User: My target is an IclR helix-turn-helix domain-containing protein from Actinomadura, and my binder is an antibody Fv.

Target: MASEKQSMVRSLQRGLQLMNAVGEQGPVHAKQLARHTGVPLATVYHLLRTLLHDRYVVRLGDGSYVLGPALHAAHGGSTRYAVAAMDAKRCEI

Starting design: VH: EVKLVESGGGLVKPGGSLKLSCTASGITLSKIFISWVRQIPEKRLEWVASISSDGSSSYPDSVKGRFTISRDNVRNILYLQMSSLRSEDTALYYCARLYQPQYWGQGTLVTVSS VL: DIVMTQAAFSNPVTLGTSASISCRSTKSLVSSSGFQFLYWYLQKPGQSPQLLIYQNYIRASGVPDRFSSSGSGTDFTLRISRVEAEDVGVYYCAQFYSRPYTFGGGTKLEIK

Predicted starting complex, target first:
């Protein structure tokens, strides 16, 4: 599918979609995430690698995923996770 | 507001069976990971079952084969079917979401005694 | 199984002073990304458990900043500064890193 608009970054949009699914369904496995989001499983693994590296998700001992502490730290310690804190301009802060 | 309300506890003889219910409002059970946790009176908490959003379940060895977690997605009710009950299963049973945001019910008491 | 160990009682504390509650696990709770999967709960008299701290470092919503947790790997400490009367109850540590999920035996906080 072509990008929805020139100003959107598809991989970031999918990464945010995965984080929302992890927050709702977690602990959740990658196959479940792929089914829920419609993102191909291989793409889910690639995006999870980045989210793990930057601590936006963490992997439990059984291989499932829950949200990690990076959103909390980026939001100044609030437990509220605002989508605006994850916009493309701020995703590496 | 999220509410979890347990019911179905009571007195049962060893070897007997009991089915606990947890009625949820303000949250959709089919979309979350949810658990049963029991508390031996005035003592420790023990995890006894979980069911994921895709319906897969897990149990510790202490109850595996005797307890079954399930849910009714239409009525938004979580169940714990307990069989071959033993005196050590006597506890207050909570349904709970253990990960954030966390929710706990008030518990329903199961007493296994001759 | 990962065993979580707590002393049954803390030393009684005077209101307004600090308290510490210890928890030890038989296995490291550190994930491959370096985060620690230790949880702290408070159970006040007559109530269900309430989550205080998750992933060892993050206070749950509505939890005052006088609650903090520290430690590494297998040894963890919940610290309560400026203890208030509402802090009375039993404090449980828990791990949800590896099945079976396990809780400590609880530490009762008492006020002098």
């Amino acid at each position: 599918m072509a990008s929805e608009k020139q100003s959107m970054v598809r991989s970031l949009q999918r990464g945010l979609q995965l984080m929302n699914a992890v927050g709702e369904q977690g602990p959740v496995h990658a196959k479940q995430l792929a089914r829920h989001t419609g993102v191909p499983l291989a793409t889910v693994y690639h995006l999870l690698r980045t989210l793990l590296h930057d601590r936006y998700v963490v992997r439990l001992g059984d291989g499932s995923y829950v949200l990690g502490p990076a959103l909390h730290a980026a939001h100044g310690g609030s437990t509220r996770y605002a989508v605006a804190a994850m916009d493309a301009k701020r995703c590496e802060i | 507001e999220v509410k979890l309300v347990e019911s179905g506890g009571g007195l049962v003889k060893p070897g007997g069976s009991l089915k606990l219910s947890c009625t949820a409002s303000g949250i959709t059970l089919s979309k979350i990971f949810i658990s049963w946790v029991r508390q031996i009176p005035e003592k420790r908490l023990e995890w006894v079952a979980s069911i994921s959003s895709d319906g897969s379940s897990s149990y510790p060895d202490s109850v595996k084969g005797r307890f079954t977690i399930s849910r009714d997605n239409v009525r938004n009710i979580l169940y714990l079917q307990m069989s071959s009950l033993r005196s050590e299963d006597t506890a207050l049973y909570y349904c709970a979401r253990l990960y954030q945001p966390q929710y706990w019910g008030q518990g329903t008491l199961v007493t296994v005694s001759s | 199984d990962i065993v979580m160990t707590q002393a049954a009682f803390s030393n009684p504390v005077t209101l307004g002073t600090s308290a510490s509650i210890s928890c030890r696990s038989t296995k490291s709770l550190v994930s491959s990304s370096g985060f620690q999967f230790l949880y702290w709960y408070l159970q006040k008299p007559g109530q269900s458990p309430q989550l205080l701290i998750y992933q060892n470092y993050i206070r749950a919503s509505g939890v005052p900043d006088r609650f903090s947790s520290s430690g590494s790997g297998t040894d963890f400490t919940l610290r309560i500064s400026r203890v208030e009367a509402e802090d009375v109850g039993v404090y449980y540590c828990a791990q949800f890193y590896s099945r079976p999920y396990t809780f400590g035996g609880g530490t009762k906080l008492e006020i002098k």

How does this design sit on the target?

Expert: The structures and binding changes here are all computed from modelled interfaces, not measured. Numbering runs sequentially along each chain.

Heavy Lys31 and Phe33 rest against target Glu24 and Pro27, respectively, while heavy Arg97 hydrogen-bonds to the nearby target backbone. Heavy Tyr99 and light Phe35, Phe37 and Tyr97 cover a largely hydrophobic target patch including Val58, Leu60, Val66 and Pro69. Salt bridges join heavy Asp54 to target Arg35 and light Arg99 to target Asp62. Each variant is built on and compared with the incumbent, the best design so far.

User: What does heavy I32F do?

Expert: Heavy Ile32, in CDR-H1, only grazes target Glu24. The edit is predicted to be deleterious. The variant cannot be placed reliably on the target, so there are no contacts to explain why.

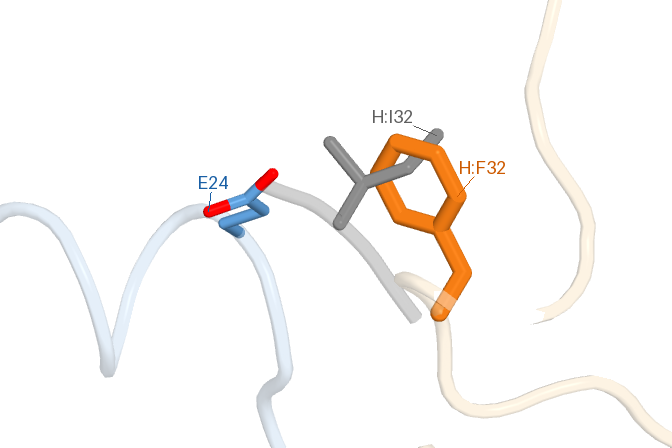
Heavy I32F near target Glu24, with the old side chain gray, the new one orange and target residues blue. The close-ups each come from a single predicted structure, whose polar contacts are dashed; the text goes by what most predictions agree on, which may be fewer bonds.

User: And light R59Y?

Expert: Light Arg59, in CDR-L2, has no consistent contact with the target. The edit is predicted to be neutral and is not kept. The tyrosine lies against target Arg80, Tyr81 and Ala82, with a backbone hydrogen bond to Arg80, and light Ile53 and Tyr57 also gain contacts. A larger interface apparently need not be a better one.

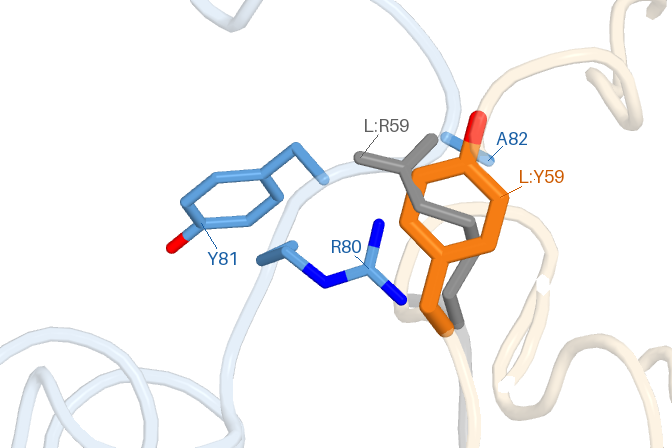
Light R59Y beside target Arg80, Tyr81 and Ala82, with the old binder laid onto the new pose.

User: What about heavy F33V?

Expert: Heavy Phe33, in CDR-H1, leans on target Pro27. Predicted binding is weaker with valine. No trustworthy pose emerges, so it is only a guess that valine gives up the ring's contact with proline and offers nothing in return.

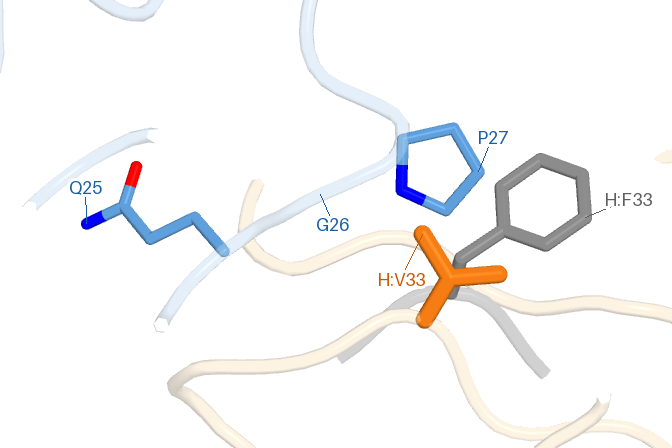
Heavy F33V beside target Gln25, Gly26 and Pro27.

User: How do heavy S53A and heavy Y99E fare together?

Expert: Heavy Ser53, in CDR-H2, hydrogen-bonds to target Gln25, and heavy Tyr99, in CDR-H3, touches target Pro27, Leu60 and Val66. The pair is predicted to be neutral, so the incumbent stays. Alanine touches Gln25 without the bond, and glutamate retains only Val66. New contacts may compensate: heavy Phe33 reaches target Gly26, and heavy Asp54 hydrogen-bonds to target Gln32.

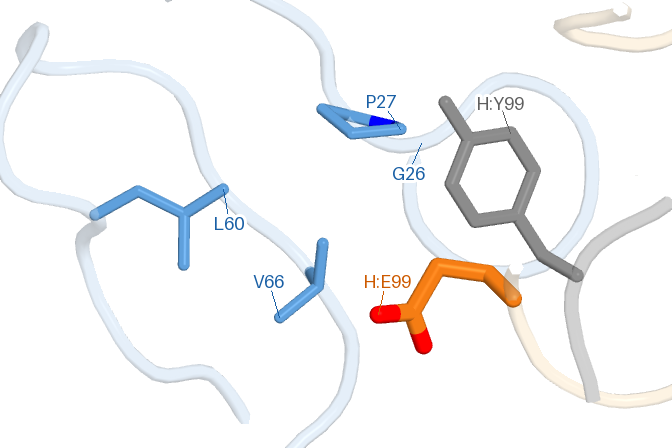
Heavy Y99E with target Gly26, Pro27, Leu60 and Val66.

User: What about heavy K31R with light F35V?

Expert: Heavy Lys31 rests on target Glu24, and light Phe35, in CDR-L1, contacts target Arg55, Val58 and Pro69. Predicted binding is much stronger, and this variant becomes the incumbent.

The arginine adds a salt bridge with Glu24, plausibly because its guanidinium group meets the carboxylate better. The valine keeps Val58 and Pro69, which suit a compact hydrophobic side chain. Elsewhere, light Phe37 reaches target Val66, and heavy Asp54 hydrogen-bonds to target Gln32. The edits arrive together, so neither can claim the gain alone.

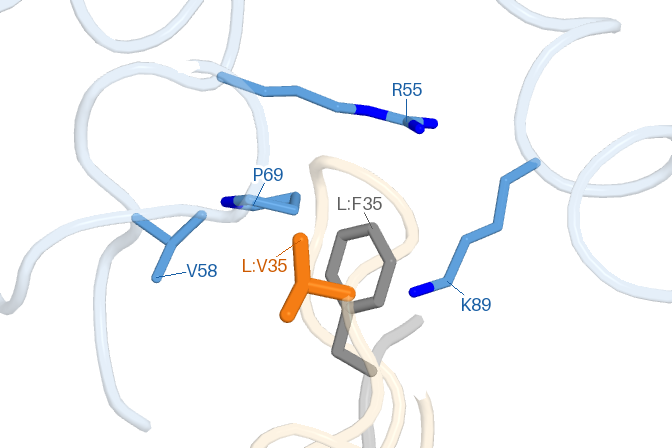
Light F35V with target Arg55, Val58 and Pro69.

User: What happens with light F37M?

Expert: Light Phe37, in CDR-L1, spans target Val58, Arg59, Leu60 and Val66. The edit is predicted to be beneficial and is carried forward. Methionine touches only Val58, so the contacts alone do not explain the gain. A flexible side chain may fit against this strand more comfortably than a rigid ring.

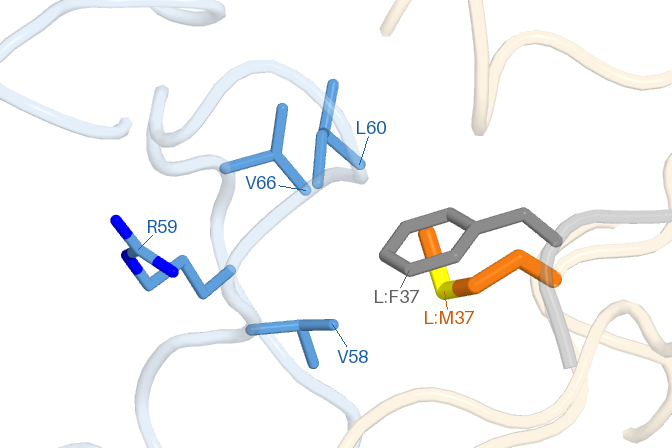
Light F37M with target Val58, Arg59, Leu60 and Val66.

User: And heavy F33T with heavy D54N?

Expert: Heavy Phe33 now covers target Gly26 and Pro27, while heavy Asp54 touches target Gln32 and pairs with Arg35. Predicted binding is about the same, and neither edit is kept. Threonine retains Pro27 and hydrogen-bonds to the backbone of target Gln25, which valine's side chain cannot do. Asparagine trades the salt bridge for a hydrogen bond to Gln32. These new bonds may offset the losses.

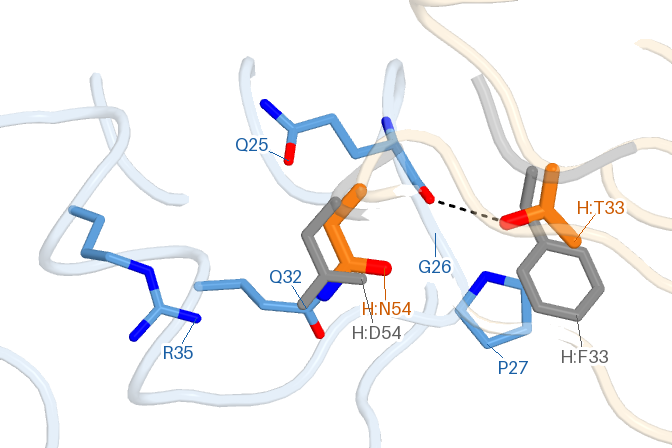
Heavy F33T and D54N with target Gln25, Gly26, Pro27, Gln32 and Arg35.

User: What does light S31F do?

Expert: Light Ser31, in CDR-L1, just brushes target Val58 and Arg59. The edit is predicted to weaken binding. The ring settles on target Val58 and Leu60, but light Met37 loses Val58 and light Tyr97 loses Leu60, among other shifts. It seems to compete for surface its neighbours already use.

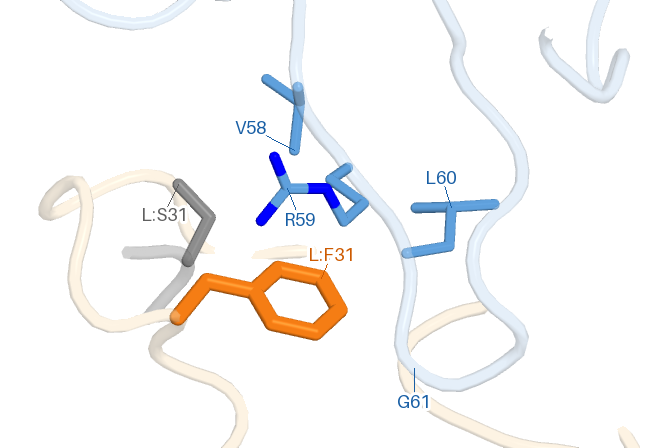
Light S31F with target Val58, Arg59, Leu60 and Gly61.

User: How about heavy F33P with light G34A?

Expert: Heavy Phe33 sits on target Gly26 and Pro27, and light Gly34 skims target Arg55, Ala85 and Ala88. This variant is predicted to be deleterious. Proline contacts target Gln25 through Pro27, alanine stays marginal at Arg55, and light Met37 loses target Val58. Adding proline and removing glycine both restrict the backbone, so either loop could be strained.

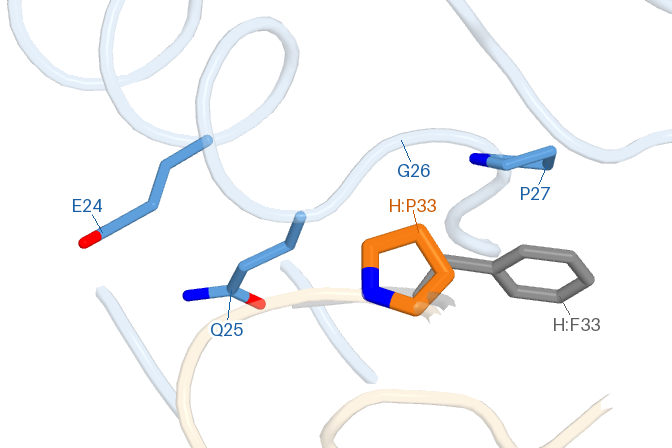
Heavy F33P with target Glu24, Gln25, Gly26 and Pro27.

User: And heavy R97S?

Expert: Heavy Arg97, in CDR-H3, hydrogen-bonds to the backbone of target Gly23 and Glu24. Predicted binding is weaker. Serine makes no lasting contact, probably being too short to reach the carbonyls at this helix end. Light Arg59 also ends up near the like-charged target Arg80.

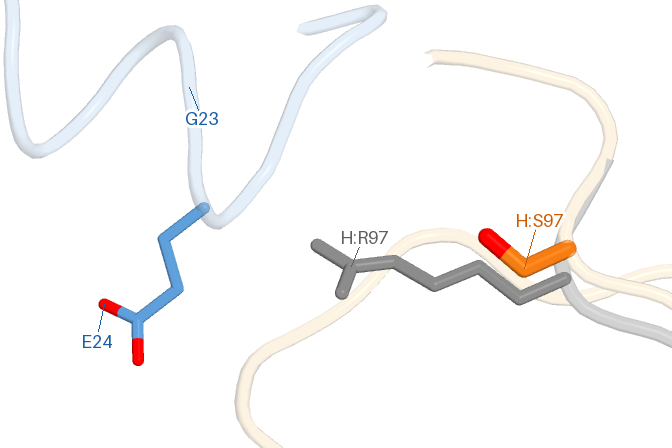
Heavy R97S with target Gly23 and Glu24.

User: What about heavy S53A with light R99K?

Expert: Heavy Ser53 hydrogen-bonds to target Gln25, and light Arg99, in CDR-L3, pairs with target Asp62. The combination is predicted to be neutral, leaving the incumbent in place. Alanine still touches Gln25, and lysine preserves the salt bridge, suggesting that either positive side chain serves.

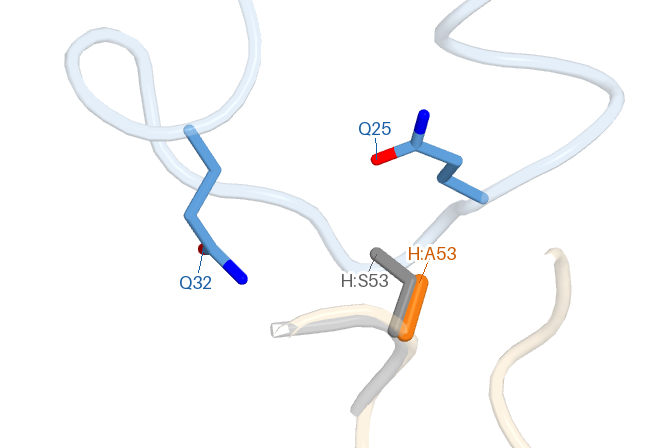
Heavy S53A with target Gln25 and Gln32.

User: And heavy S53E with light Y57F?

Expert: Heavy Ser53 has its bond to target Gln25, and light Tyr57, in CDR-L2, lies against target Tyr81. Predicted binding is essentially unchanged, so the incumbent stands. Glutamate touches Gln25 without bonding, phenylalanine contacts target Arg80 and Tyr81, and light Val35 also reaches Tyr81. Both lost hydroxyls look dispensable.

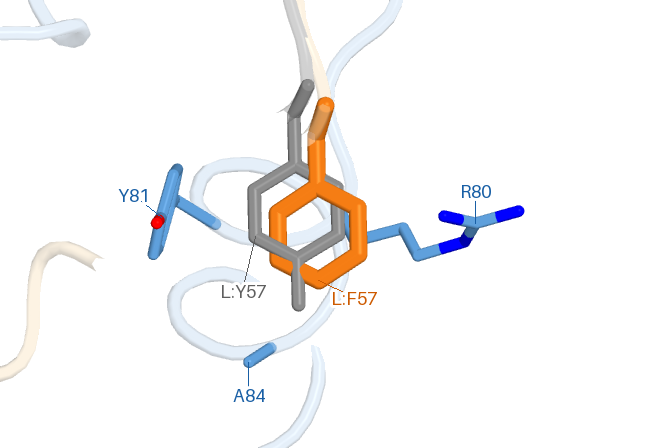
Light Y57F with target Arg80, Tyr81 and Ala84.

User: What do heavy D54R and heavy R97Y do?

Expert: Heavy Asp54 touches target Gln32 and pairs with Arg35, while heavy Arg97 holds the backbone of target Gly23 and Glu24. The edits are predicted to weaken binding greatly. The new arginine only grazes target His29 and Gln32, and the tyrosine bonds to the backbone of target Gly26, a residue heavy Phe33 no longer touches. Losing the helix-end bonds while putting positive charge near Arg35 probably compounds the damage, though each edit's share is unknown.

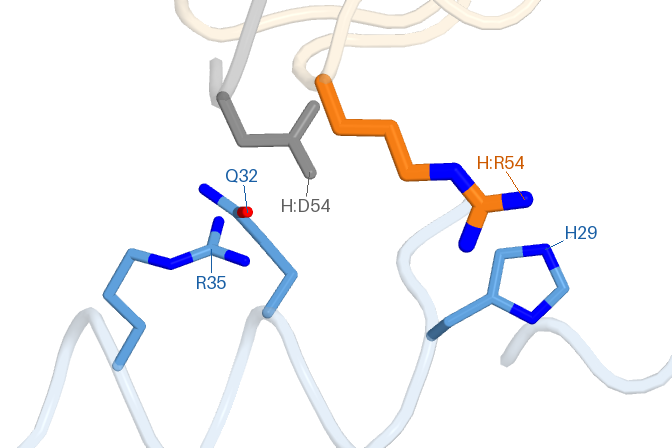
Heavy D54R with target His29, Gln32 and Arg35.

User: How about heavy S53A with light G34W?

Expert: Heavy Ser53 bonds to target Gln25, and light Gly34 lies at the fringe of target Arg55, Ala85 and Ala88. The variant is predicted to be neutral and is set aside. Alanine keeps touching Gln25, and tryptophan scarcely engages the target. Light Met37 shifts from target Val58 to Leu60, which light Tyr97 releases. Glycine thus seems unnecessary here, making proline the likelier problem in the earlier G34A variant.

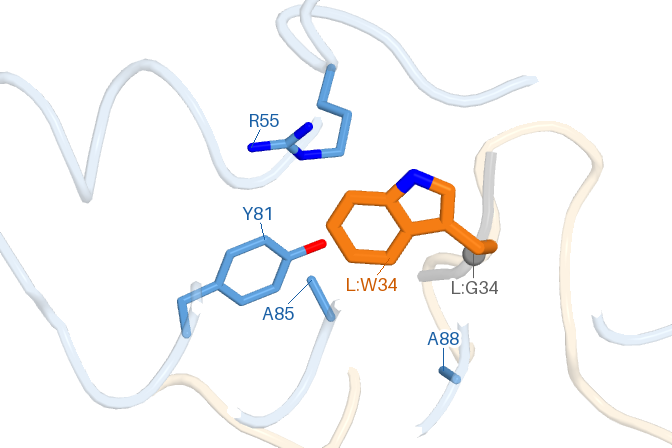
Light G34W with target Arg55, Tyr81, Ala85 and Ala88.

User: What about heavy Y99F with light S33N?

Expert: Heavy Tyr99 now touches target Pro27 and Val66, and light Ser33, in CDR-L1, hydrogen-bonds through its backbone to target Arg55. The pair is predicted to strengthen binding and joins the incumbent.

Phenylalanine keeps its contacts and adds target Leu60. Asparagine keeps the Arg55 bond, touches target Leu52 and hydrogen-bonds to the backbone of Leu52 and Val57. Heavy Ser53 also gains a bond to target Gln32. A nonpolar ring on a hydrophobic patch and an amide against exposed backbone are both plausible contributors, but neither is isolated.

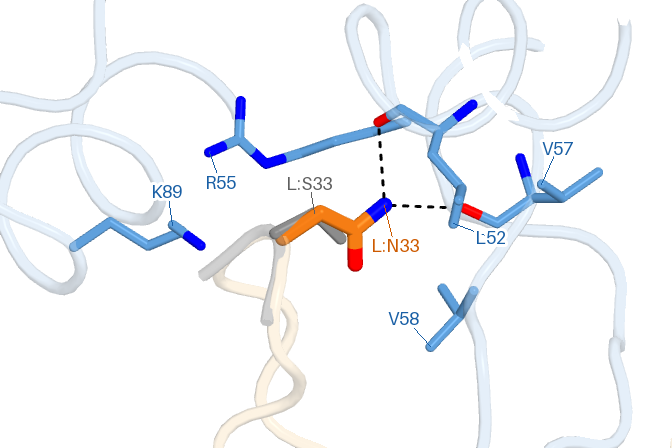
Light S33N with target Leu52, Arg55, Val57 and Val58.

User: And light S31L with light N33Y?

Expert: Light Ser31 hardly meets target Val58 and Arg59, while light Asn33 bonds to target Leu52, Arg55 and Val57. Predicted binding is weaker. Tyrosine lies against target Leu52, His53 and Arg55 but keeps only the Arg55 bond. Leucine takes up target Val58 and Leu60, as light Met37 moves from Val58 to Leu60 and light Tyr97 loses Leu60. That echoes S31F, so both crowding and lost hydrogen bonds may matter.

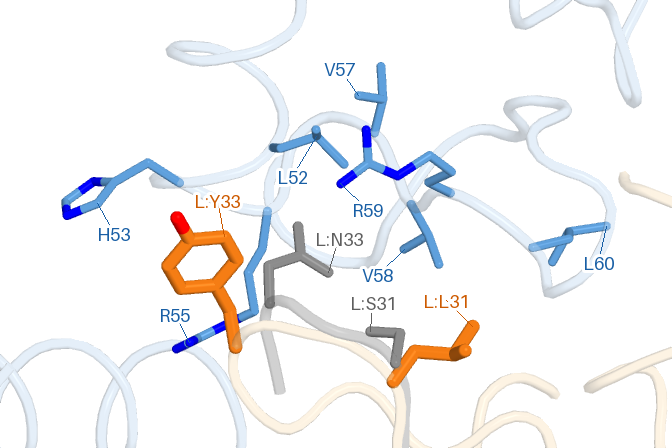
Light S31L and N33Y with target Leu52, His53, Arg55, Val57, Val58 and Leu60.

User: What does heavy S53A do alone?

Expert: In the incumbent, heavy Ser53 hydrogen-bonds to target Gln25 and Gln32. The edit is predicted to be neutral and is not adopted. Alanine loses those bonds but still touches Gln25, and heavy Asp54 bonds to Gln32 instead. The serine's bonds appear to be replaceable or worth little.

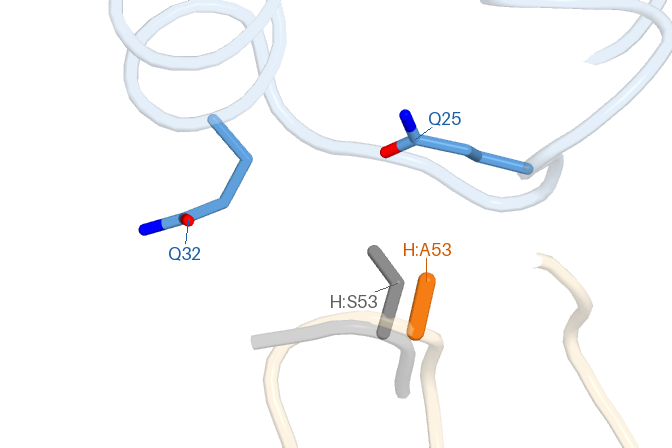
Heavy S53A beside target Gln25 and Gln32.

User: Which design comes out best overall?

Expert: It carries heavy K31R and Y99F with light S33N, F35V and F37M. Its predicted binding is much stronger than the starting design's, and its interface is modelled with confidence.

Final design: VH: EVKLVESGGGLVKPGGSLKLSCTASGITLSRIFISWVRQIPEKRLEWVASISSDGSSSYPDSVKGRFTISRDNVRNILYLQMSSLRSEDTALYYCARLFQPQYWGQGTLVTVSS VL: DIVMTQAAFSNPVTLGTSASISCRSTKSLVSSNGVQMLYWYLQKPGQSPQLLIYQNYIRASGVPDRFSSSGSGTDFTLRISRVEAEDVGVYYCAQFYSRPYTFGGGTKLEIK

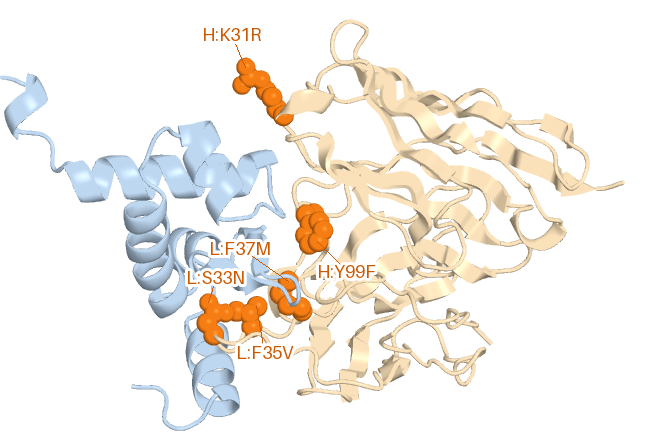
The final complex, with the target pale blue, the binder pale orange and side chains that differ from the start as orange spheres.

User: What does this target want from a binder?

Expert: Around the target's helices, the predictions favor complementary polar groups: heavy Arg31 against target Glu24, heavy Arg97 reaching the backbone of target Gly23 and Glu24, and heavy Asp54 facing target Arg35, where asparagine is tolerated alongside heavy Thr33. Heavy position 33 suits phenylalanine on target Pro27, or threonine in that pairing.

Over the hydrophobic patch, they favor heavy Phe99 and the moderately sized light Val35 and Met37, with light Asn33 bonding to the adjacent target backbone. Light Tyr97, never varied, contacts target Leu60 and Gly61, and light position 99 takes arginine or lysine opposite target Asp62. Of the retained edits, only light F37M shows its predicted benefit alone. Heavy 53 and light 34, 57 and 59 tolerate changes without gain.

The predictions argue against phenylalanine at heavy 32, valine and probably proline at heavy 33, bulky side chains at light 31, and replacing heavy Arg97, especially alongside a positive charge at heavy 54. Overall, they favor side chains that match the local chemistry and leave their neighbours room.